The target is a lipoyl-binding domain-containing protein from a Chloroflexota bacterium: MYSLEERQPPNVDTAVRESNPAHAQKVLTAPMAGTIVKVQVHEGDSVEQRQVLVILSAMKMEHTIVAPYAGKVRRVHYQEGAVVKGGAALVEME

The starting design is an 88-residue minibinder: SLRRDIEDIRDFLEEFANPANPYGISEEARREFRRILRRFEAGEYEEAARELRELMERHPAPSELLRSPYSAALKLLLEVIEEIRAAQ

Here is the predicted structure of the unmutated complex.
């Protein structure tokens, strides 16, 4: 007799290594399609929690993309004037 | 324009109702976005606005990244409603 259930045993190695708590997001994405109107940081900059990094214009408003924690900016993907889709990576933090 | 505003709101609702979206919203909130989208596509803009406001109260934006998009969508939808009323 064999089990028809495909139980995945807890894989401690995989689960631990792939932890991604919400407050530790390293990649900040565009929450909607829009135009980058300001980029206020450069790669290598140190930033504070809630510091404005990028300003996106969409739906007749400006939307601030802020740092979720104090840290360093690893990469900035777009320049002012770029049009981006929702989900586009804007800033990577360390 | 009114047509552009309607398209922008629809795109927002479709993006957040999408099961593959990357925004970290709950499955419950995503289902509510889908319901709002159906209201919106049926032209029931006042009902969609009320439901969007209620969603924002029950499912606050999970991050700073989502706070202003939610507010912008509601504000724009209310403007669409007022433009339609003014044209009657």
């Amino acid at each position: 007799m064999y089990s028809l259930e495909e139980r995945q045993p807890p894989n401690v190695d995989t689960a631990v290594r792939e932890s991604n708590p919400a407050h530790a997001q390293k990649v900040l994405t565009a929450p909607m399609a829009g135009t980058i109107v300001k980029v206020q940081v450069h790669e290598g900059d140190s930033v504070e929690q809630r510091q404005v990094l990028v300003i996106l214009s969409a739906m007749k408003m400006e939307h601030t993309i802020v740092a979720p924690y104090a840290g360093k900016v690893r990469r900035v993907h777009y320049q002012e004037g770029a049009v981006v889709k929702g989900g586009a990576a804007l800033v990577e933090m360390e | 324009s009114l047509r552009r505003d309607i398209e922008d709101i629809r795109d927002f609702l479709e993006e957040f109702a999408n099961p593959a979206n990357p925004y970290g919203i709950s499955e419950e909130a995503r289902r509510e976005f889908r319901r709002i989208l159906r209201r919106f596509e049926a032209g029931e803009y006042e009902e969609a606005a009320r439901e969007l406001r209620e969603l924002m109260e029950r499912h606050p934006a999970p991050s700073e990244l989502l706070r202003s998009p939610y507010s912008a969508a509601l504000k724009l939808l209310l403007e669409v409603i007022e433009e339609i009323r003014a044209a009657q």

The site on the target combines strand residues T29, A58 and M61 through I65 with loop residues A30 through A33, R50, M59, K60, G86 and G87. The binder meets it mostly with helix 4, helped by helix 1 and a loop. Hydrophobic contacts center on the target's P31, M32 and M59, while the binder's D5 and E79 form salt bridges with target K60, and its E64 with target R50.

Every structure and binding outcome here comes from computation, not measurement. Each design is compared with the parent sequence, meaning the best design up to that point.

## Design 1: E15Q and S68E

Is binding to the target preserved with E15Q and S68E? No, it is predicted to fall sharply.

In the parent sequence, E15 on helix 1 grazes target G86, and S68 on helix 4 both hydrogen-bonds to and packs against target H63. The variant has no reliable pose. Glutamate may be too long to replace serine there, but the two mutations cannot be separated.

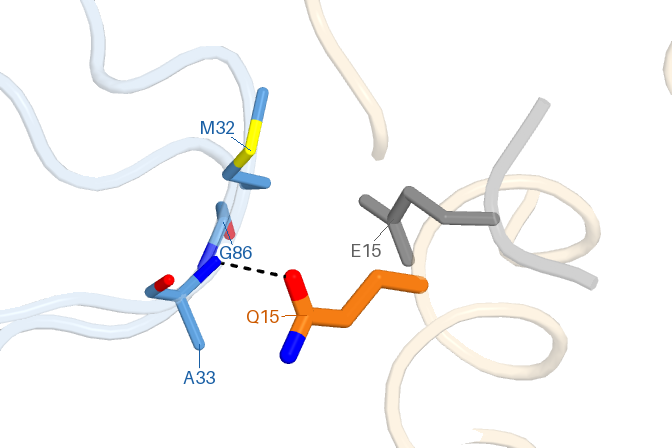
E15Q near target M32, A33 and G86, with the old side chain gray, the new one orange and target residues blue. Only one of the repeated predictions is pictured each time, with dashes for its possible hydrogen bonds; some don't hold up in repeat predictions, and the text doesn't count them.

## Design 2: S68M

Is S68M worth making? Probably not, as binding is predicted to fall.

Methionine removes the hydroxyl that bonds to target H63 and adds length, and the model no longer places the binder with confidence. Together with S68E, this suggests that the position suits a small polar side chain.

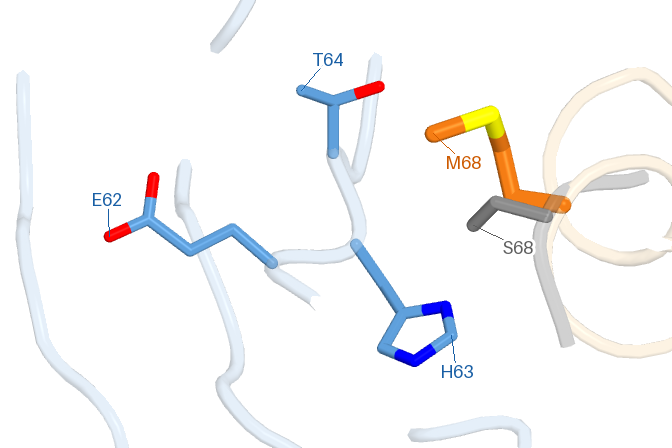
S68M beside target E62, H63 and T64.

## Design 3: D8F and L65I

Is binding impaired by D8F and L65I? Yes, severely, according to the prediction.

D8 on helix 1 only brushes target M59, while L65 on helix 4 rests against the target's I65. The variant's pose is uncertain. A bulky ring at 8 could crowd the interface, or isoleucine's branching near the backbone could spoil the fit at 65.

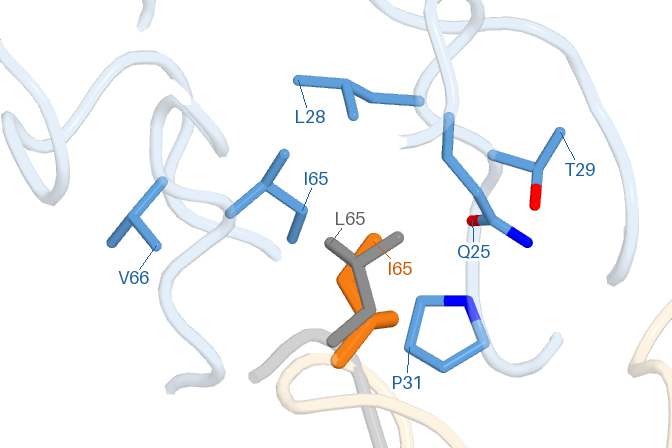
L65I among target residues including T29, P31 and I65.

## Design 4: K75H

Is the K75H variant better, worse or tied? It is tied in predicted binding.

Position 75 lies on helix 4, but neither lysine nor histidine makes lasting contact with the target, which probably explains the indifference. The parent sequence keeps K75.

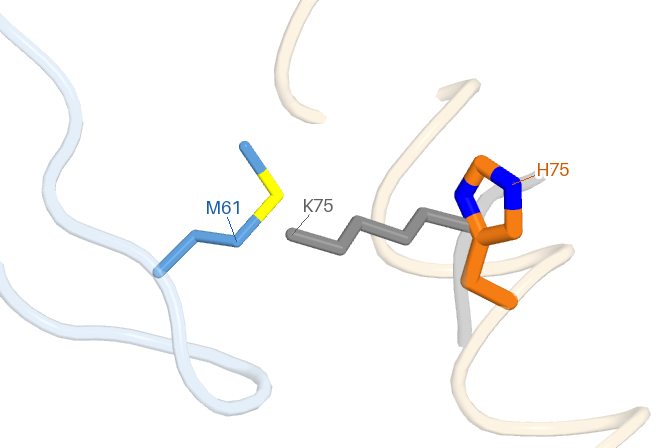
K75H with target M61 nearby.

## Design 5: L65I and P69R

Does binding survive L65I with P69R? No, a large loss is predicted.

The binder's L65 packs against target I65, and its P69, also on helix 4, against target P31 and M32. No convincing pose remains. Arginine brings a long, charged side chain to a nonpolar patch, a plausible mismatch, although L65I also appears in an earlier large loss.

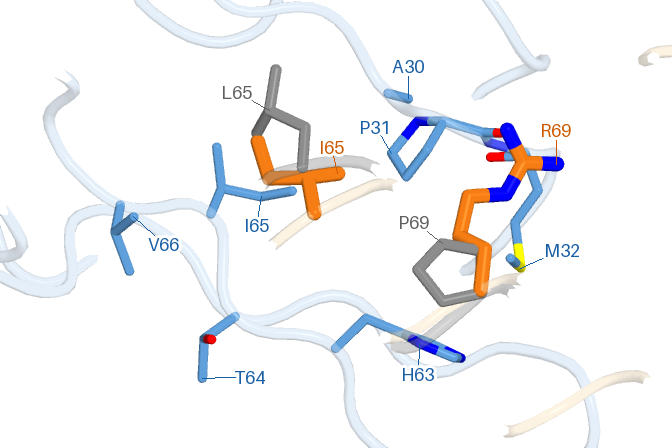
P69R and L65I laid onto the parent's pose, near target P31, M32, H63 and I65.

## Design 6: F12I and K75W

Are F12I and K75W worth making? Probably not, since expected binding drops steeply.

F12 on helix 1 lies against target M59, whereas K75 has no regular partner. The variant cannot be positioned reliably. Aromatic rings pack well on methionine, so losing the ring is the likelier cause, though tryptophan's bulk may contribute.

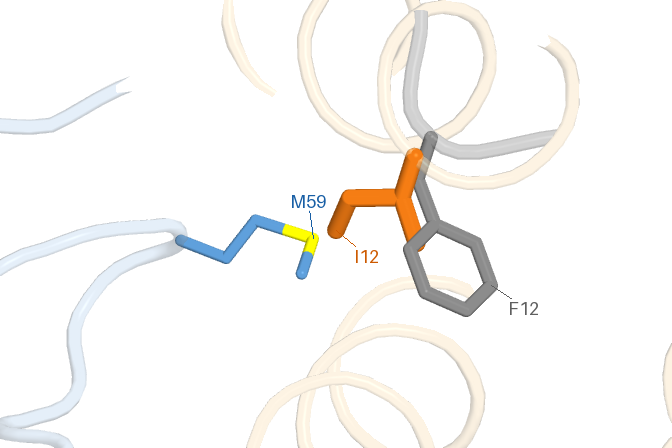
F12I laid onto the parent's pose, beside target M59.

## Design 7: L66P and A72W

Do L66P and A72W impair binding? Yes, the predicted damage is large.

Both sit on helix 4, where L66 skims target P31 and A72 nestles against target M59 and M61. The variant yields no trustworthy pose. Proline can disrupt a helix, and tryptophan may not fit where alanine does, so either could be responsible.

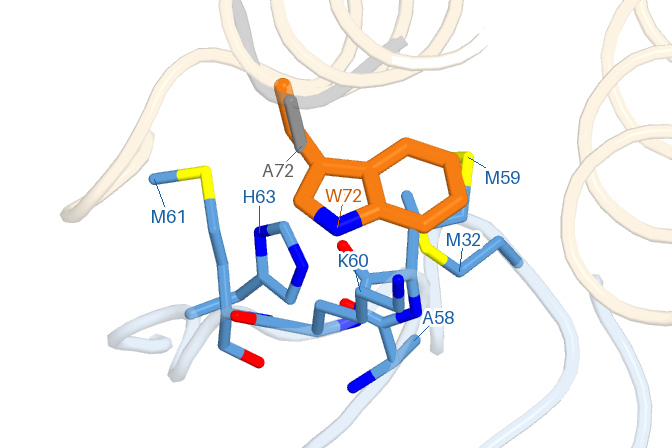
A72W laid onto the parent's pose, among target residues including M59, M61 and H63.

## Design 8: F12Y

Does F12Y come out better, worse or tied? It is far worse in predicted binding.

Adding just a hydroxyl to the ring that packs on target M59 leaves the pose uncertain. The hydroxyl may lack room or a hydrogen-bond partner. With the F12I result, this suggests a need for both phenylalanine's shape and its nonpolar character.

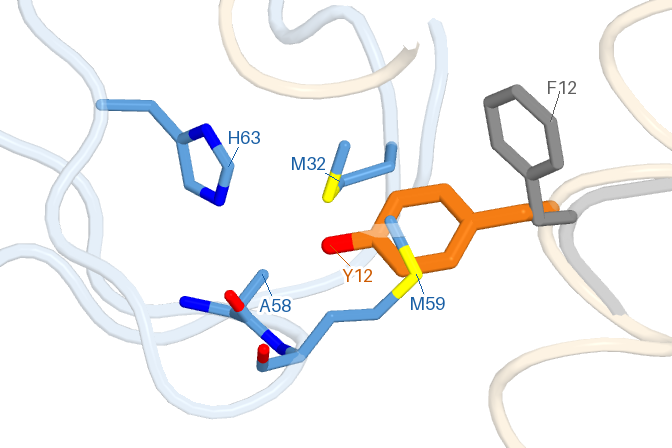
F12Y laid onto the parent's pose, near target M32, A58, M59 and H63.

## Design 9: D5E and P69K

Is binding preserved with D5E and P69K? No, it is predicted to be greatly reduced.

D5 on helix 1 pairs with target K60, and P69 contacts target P31 and M32. The variant has no dependable pose. D5E keeps its charge, so suspicion falls more on lysine, which, like arginine earlier, puts a charge against nonpolar residues. Neither mutation is tested alone.

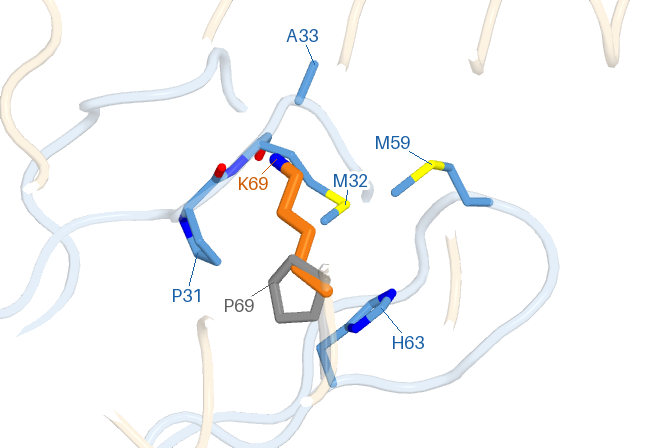
P69K laid onto the parent's pose, near target P31, M32, M59 and H63.

## Design 10: D5E and F12Y

Is it worth combining D5E with F12Y? Probably not, because computed binding falls a long way.

The parent's D5 salt bridge to target K60 and F12 packing on target M59 give way to an unresolved pose. F12Y alone already causes a large predicted loss, so this says little about D5E.

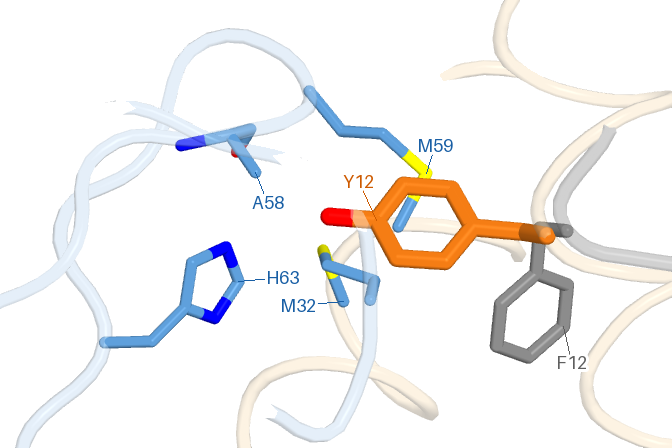
F12Y laid onto the parent's pose, beside target M32, A58, M59 and H63.

## Design 11: D8A and Y23V

Is binding impaired by D8A and Y23V? No, it is predicted to stay about the same.

A8 brushes target M59 just as aspartate does, while valine at loop position 23 retains only a trace of tyrosine's packing on target P31. Elsewhere, binder D5 now packs on target K60, and binder E15 packs on target M32 and hydrogen-bonds to the backbone of target A33. The binder's E64 loses its salt bridge to target R50. These shifts may cancel out, and neither mutation is kept.

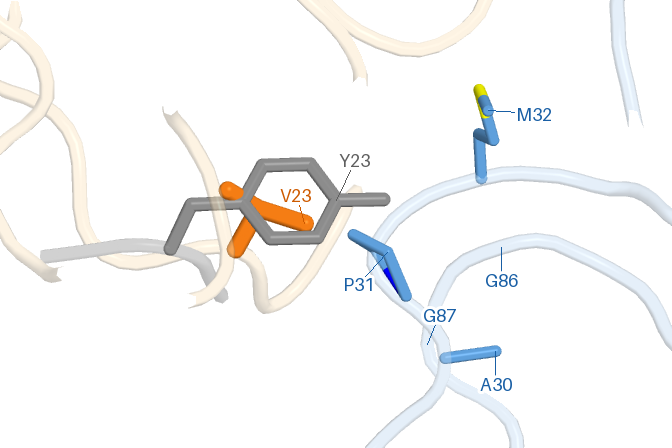
Y23V near target A30, P31, M32, G86 and G87.

## Design 12: D5M and E15K

Is the variant with D5M and E15K better, worse or tied? It is worse, by prediction.

Methionine cannot form D5's salt bridge with target K60, and lysine reverses the charge of E15, which lightly touches target G86. No firm pose emerges. The missing salt bridge is a reasonable explanation, but the lysine could also matter.

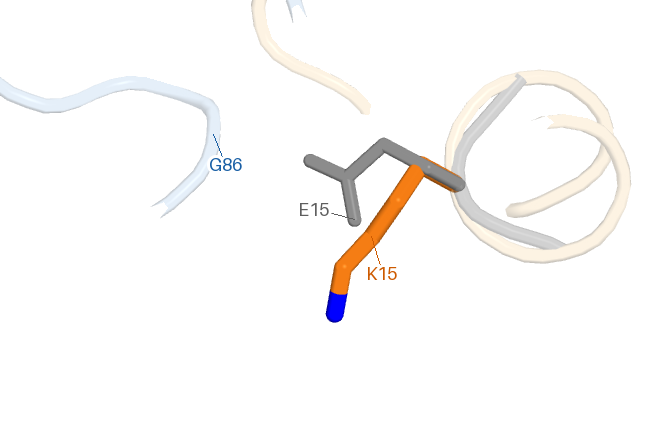
E15K laid onto the parent's pose, near target G86.

## Design 13: E15F

Is binding preserved in the E15F variant? It is preserved and improved in the prediction.

Where glutamate merely grazes target G86, phenylalanine packs on target P31, G86 and G87. Binder Y23 also gains a hydrogen bond to the backbone of target T29. Glycines leave their backbone exposed, and with proline they probably offer a surface better suited to a flat ring than to glutamate, glutamine or lysine. E15F joins the parent sequence.

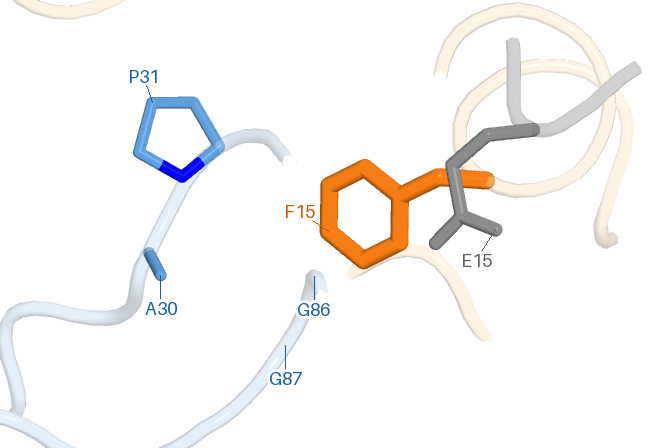
E15F beside target A30, P31, G86 and G87.

## Design 14: D8L

Is D8L worth adding? Probably not, as weaker binding is predicted.

Leucine keeps aspartate's faint contact with target M59 and adds an equally faint one with target A33. These contacts do not explain the loss. Still, both leucine and phenylalanine at 8 appear in predicted losses, while small alanine appears in a tie.

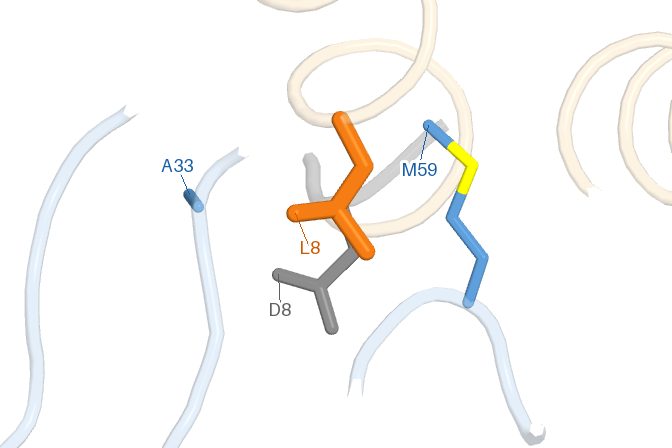
D8L near target A33 and M59.

## Design 15: P69I and E82R

Do P69I and E82R impair binding? Not at all, as it is predicted to be greatly enhanced.

Isoleucine keeps proline's contacts with target P31 and M32 and also reaches target H63, while binder F12 gains packing on target M32. Position 82 on helix 4 stays clear of the target with either residue. Fuller nonpolar packing at 69 is the likely source, consistent with the poor showing of charged residues there, although the mutations are not separated. Both enter the parent sequence.

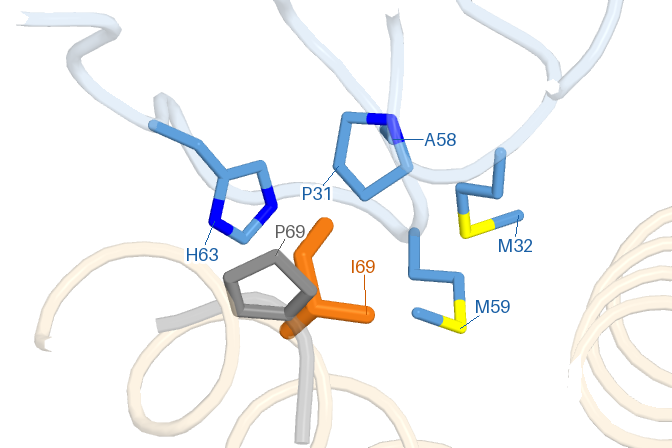
P69I among target P31, M32, A58, M59 and H63.

## Design 16: D11T and F16Y

Are D11T and F16Y together better, worse or tied? They are better in predicted binding.

Both lie on helix 1. D11 has no steady partner, and threonine just reaches target A33. F16 only skims target P31, but tyrosine hydrogen-bonds to that residue's backbone. Binder F15 also gains packing on target M32, and binder Y23 on target A30. The added hydroxyl at 16 finds a partner, which may explain the gain, though D11T could share the credit. Both are carried forward.

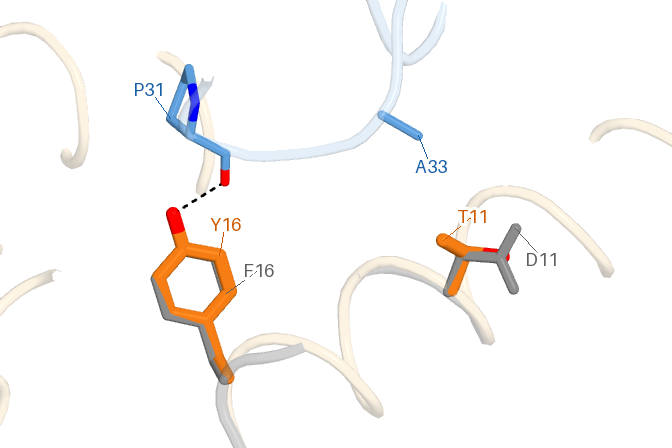
F16Y and D11T near target P31 and A33, with the old binder laid onto the new pose.

## Design 17: D5S and I69P

Is binding preserved with D5S and I69P? No, the prediction shows a steep decline.

Serine trades D5's salt bridge for a glancing contact with target K60. Proline at 69 still packs on target P31 and M32 but no longer on H63, which binder S68 packs against instead. Binder F12 and F15 both lose target M32, and binder Y23 loses its packing on target A30. This supports a role for I69, although the broken salt bridge may contribute too.

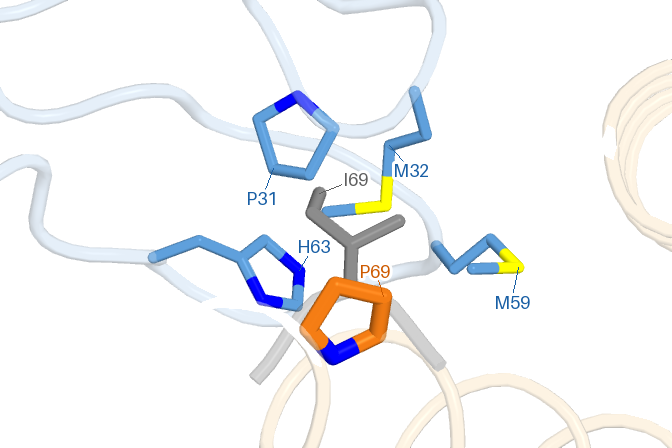
I69P near target P31, M32, M59 and H63.

## Design 18: R35A and S71K

Are R35A and S71K worth making? Not for binding, where essentially no change is expected.

Position 35 on helix 2 and position 71 on helix 4 have no persistent target contact before or after mutation, which fits the tie. The parent sequence stays as it is.

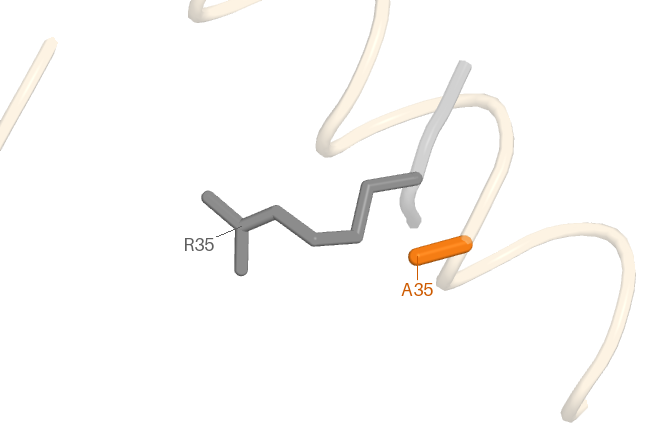
R35A, with no target residue close enough to show.

## Design 19: P22S

Is binding impaired by P22S? No, it is predicted to be roughly preserved.

Neither residue at this loop position holds a contact with the target. Neighboring Y23 loses its hydrogen bond to the backbone of target T29 and its packing on target A30, and binder F15 loses target M32. The tie suggests that these contacts are not decisive. P22S is not kept.

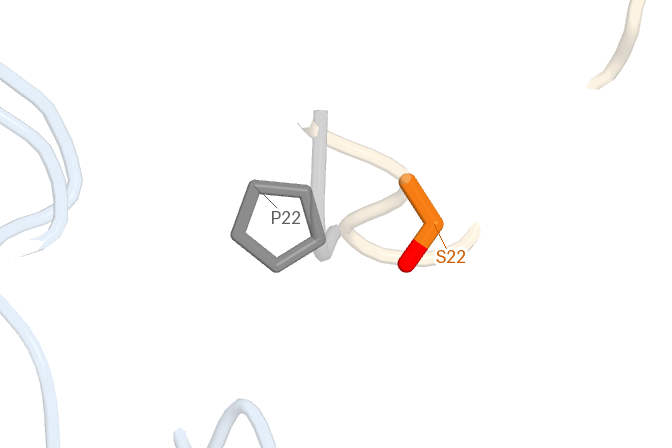
P22S with the old binder laid onto the new pose and no target residue close enough to show.

## The best design

The best design overall is design 16, which carries D11T, E15F, F16Y, P69I and E82R. It has a confidently modelled interface and is predicted to bind far better than the starting design.

Its sequence is: SLRRDIEDIRTFLEFYANPANPYGISEEARREFRRILRRFEAGEYEEAARELRELMERHPAPSELLRSIYSAALKLLLEVIREIRAAQ

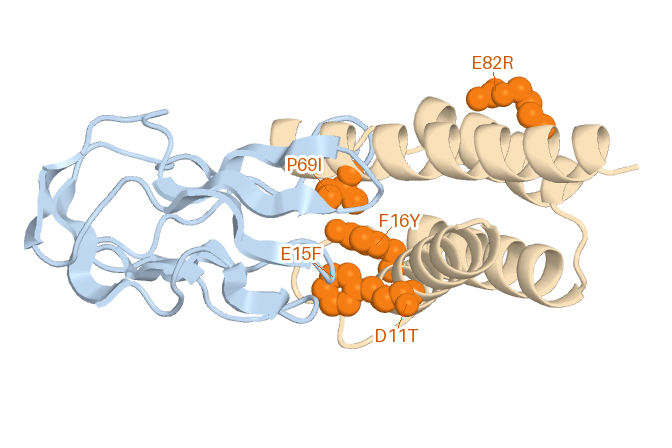
The final complex, with the target pale blue, the binder pale orange and side chains that differ from the start as orange spheres.

## What this target wants

The predictions favor close nonpolar packing around the target's P31, M32 and M59. On the binder, that means phenylalanine at 12 against the two methionines, phenylalanine at 15 across target P31, M32, G86 and G87, and isoleucine at 69 reaching target H63. Helix 4 completes the surface with L65 on target P31 and I65, small A72 and A73 against target M59, and L76 on target M59 and K60.

Polar groups are favored where they have a partner: binder S68 with target H63, and binder Y16 with the backbone of target P31. The best design also keeps acidic D5 and E79 for target K60 and E64 for target R50, though none is tested alone. Binder Y23 contacts target T29 through P31 but appears less critical, and the mutations at 22, 35 and 71, like histidine at 75, make little predicted difference.

The predictions argue against tyrosine at 12, methionine at 68 and leucine at 8. With less certainty, because the mutations come in pairs, they also disfavor isoleucine at 12 or 65, glutamate at 68, a positive charge or a return to proline at 69, bulky rings at 8 or 72, proline at 66, and removing the negative charge at 5.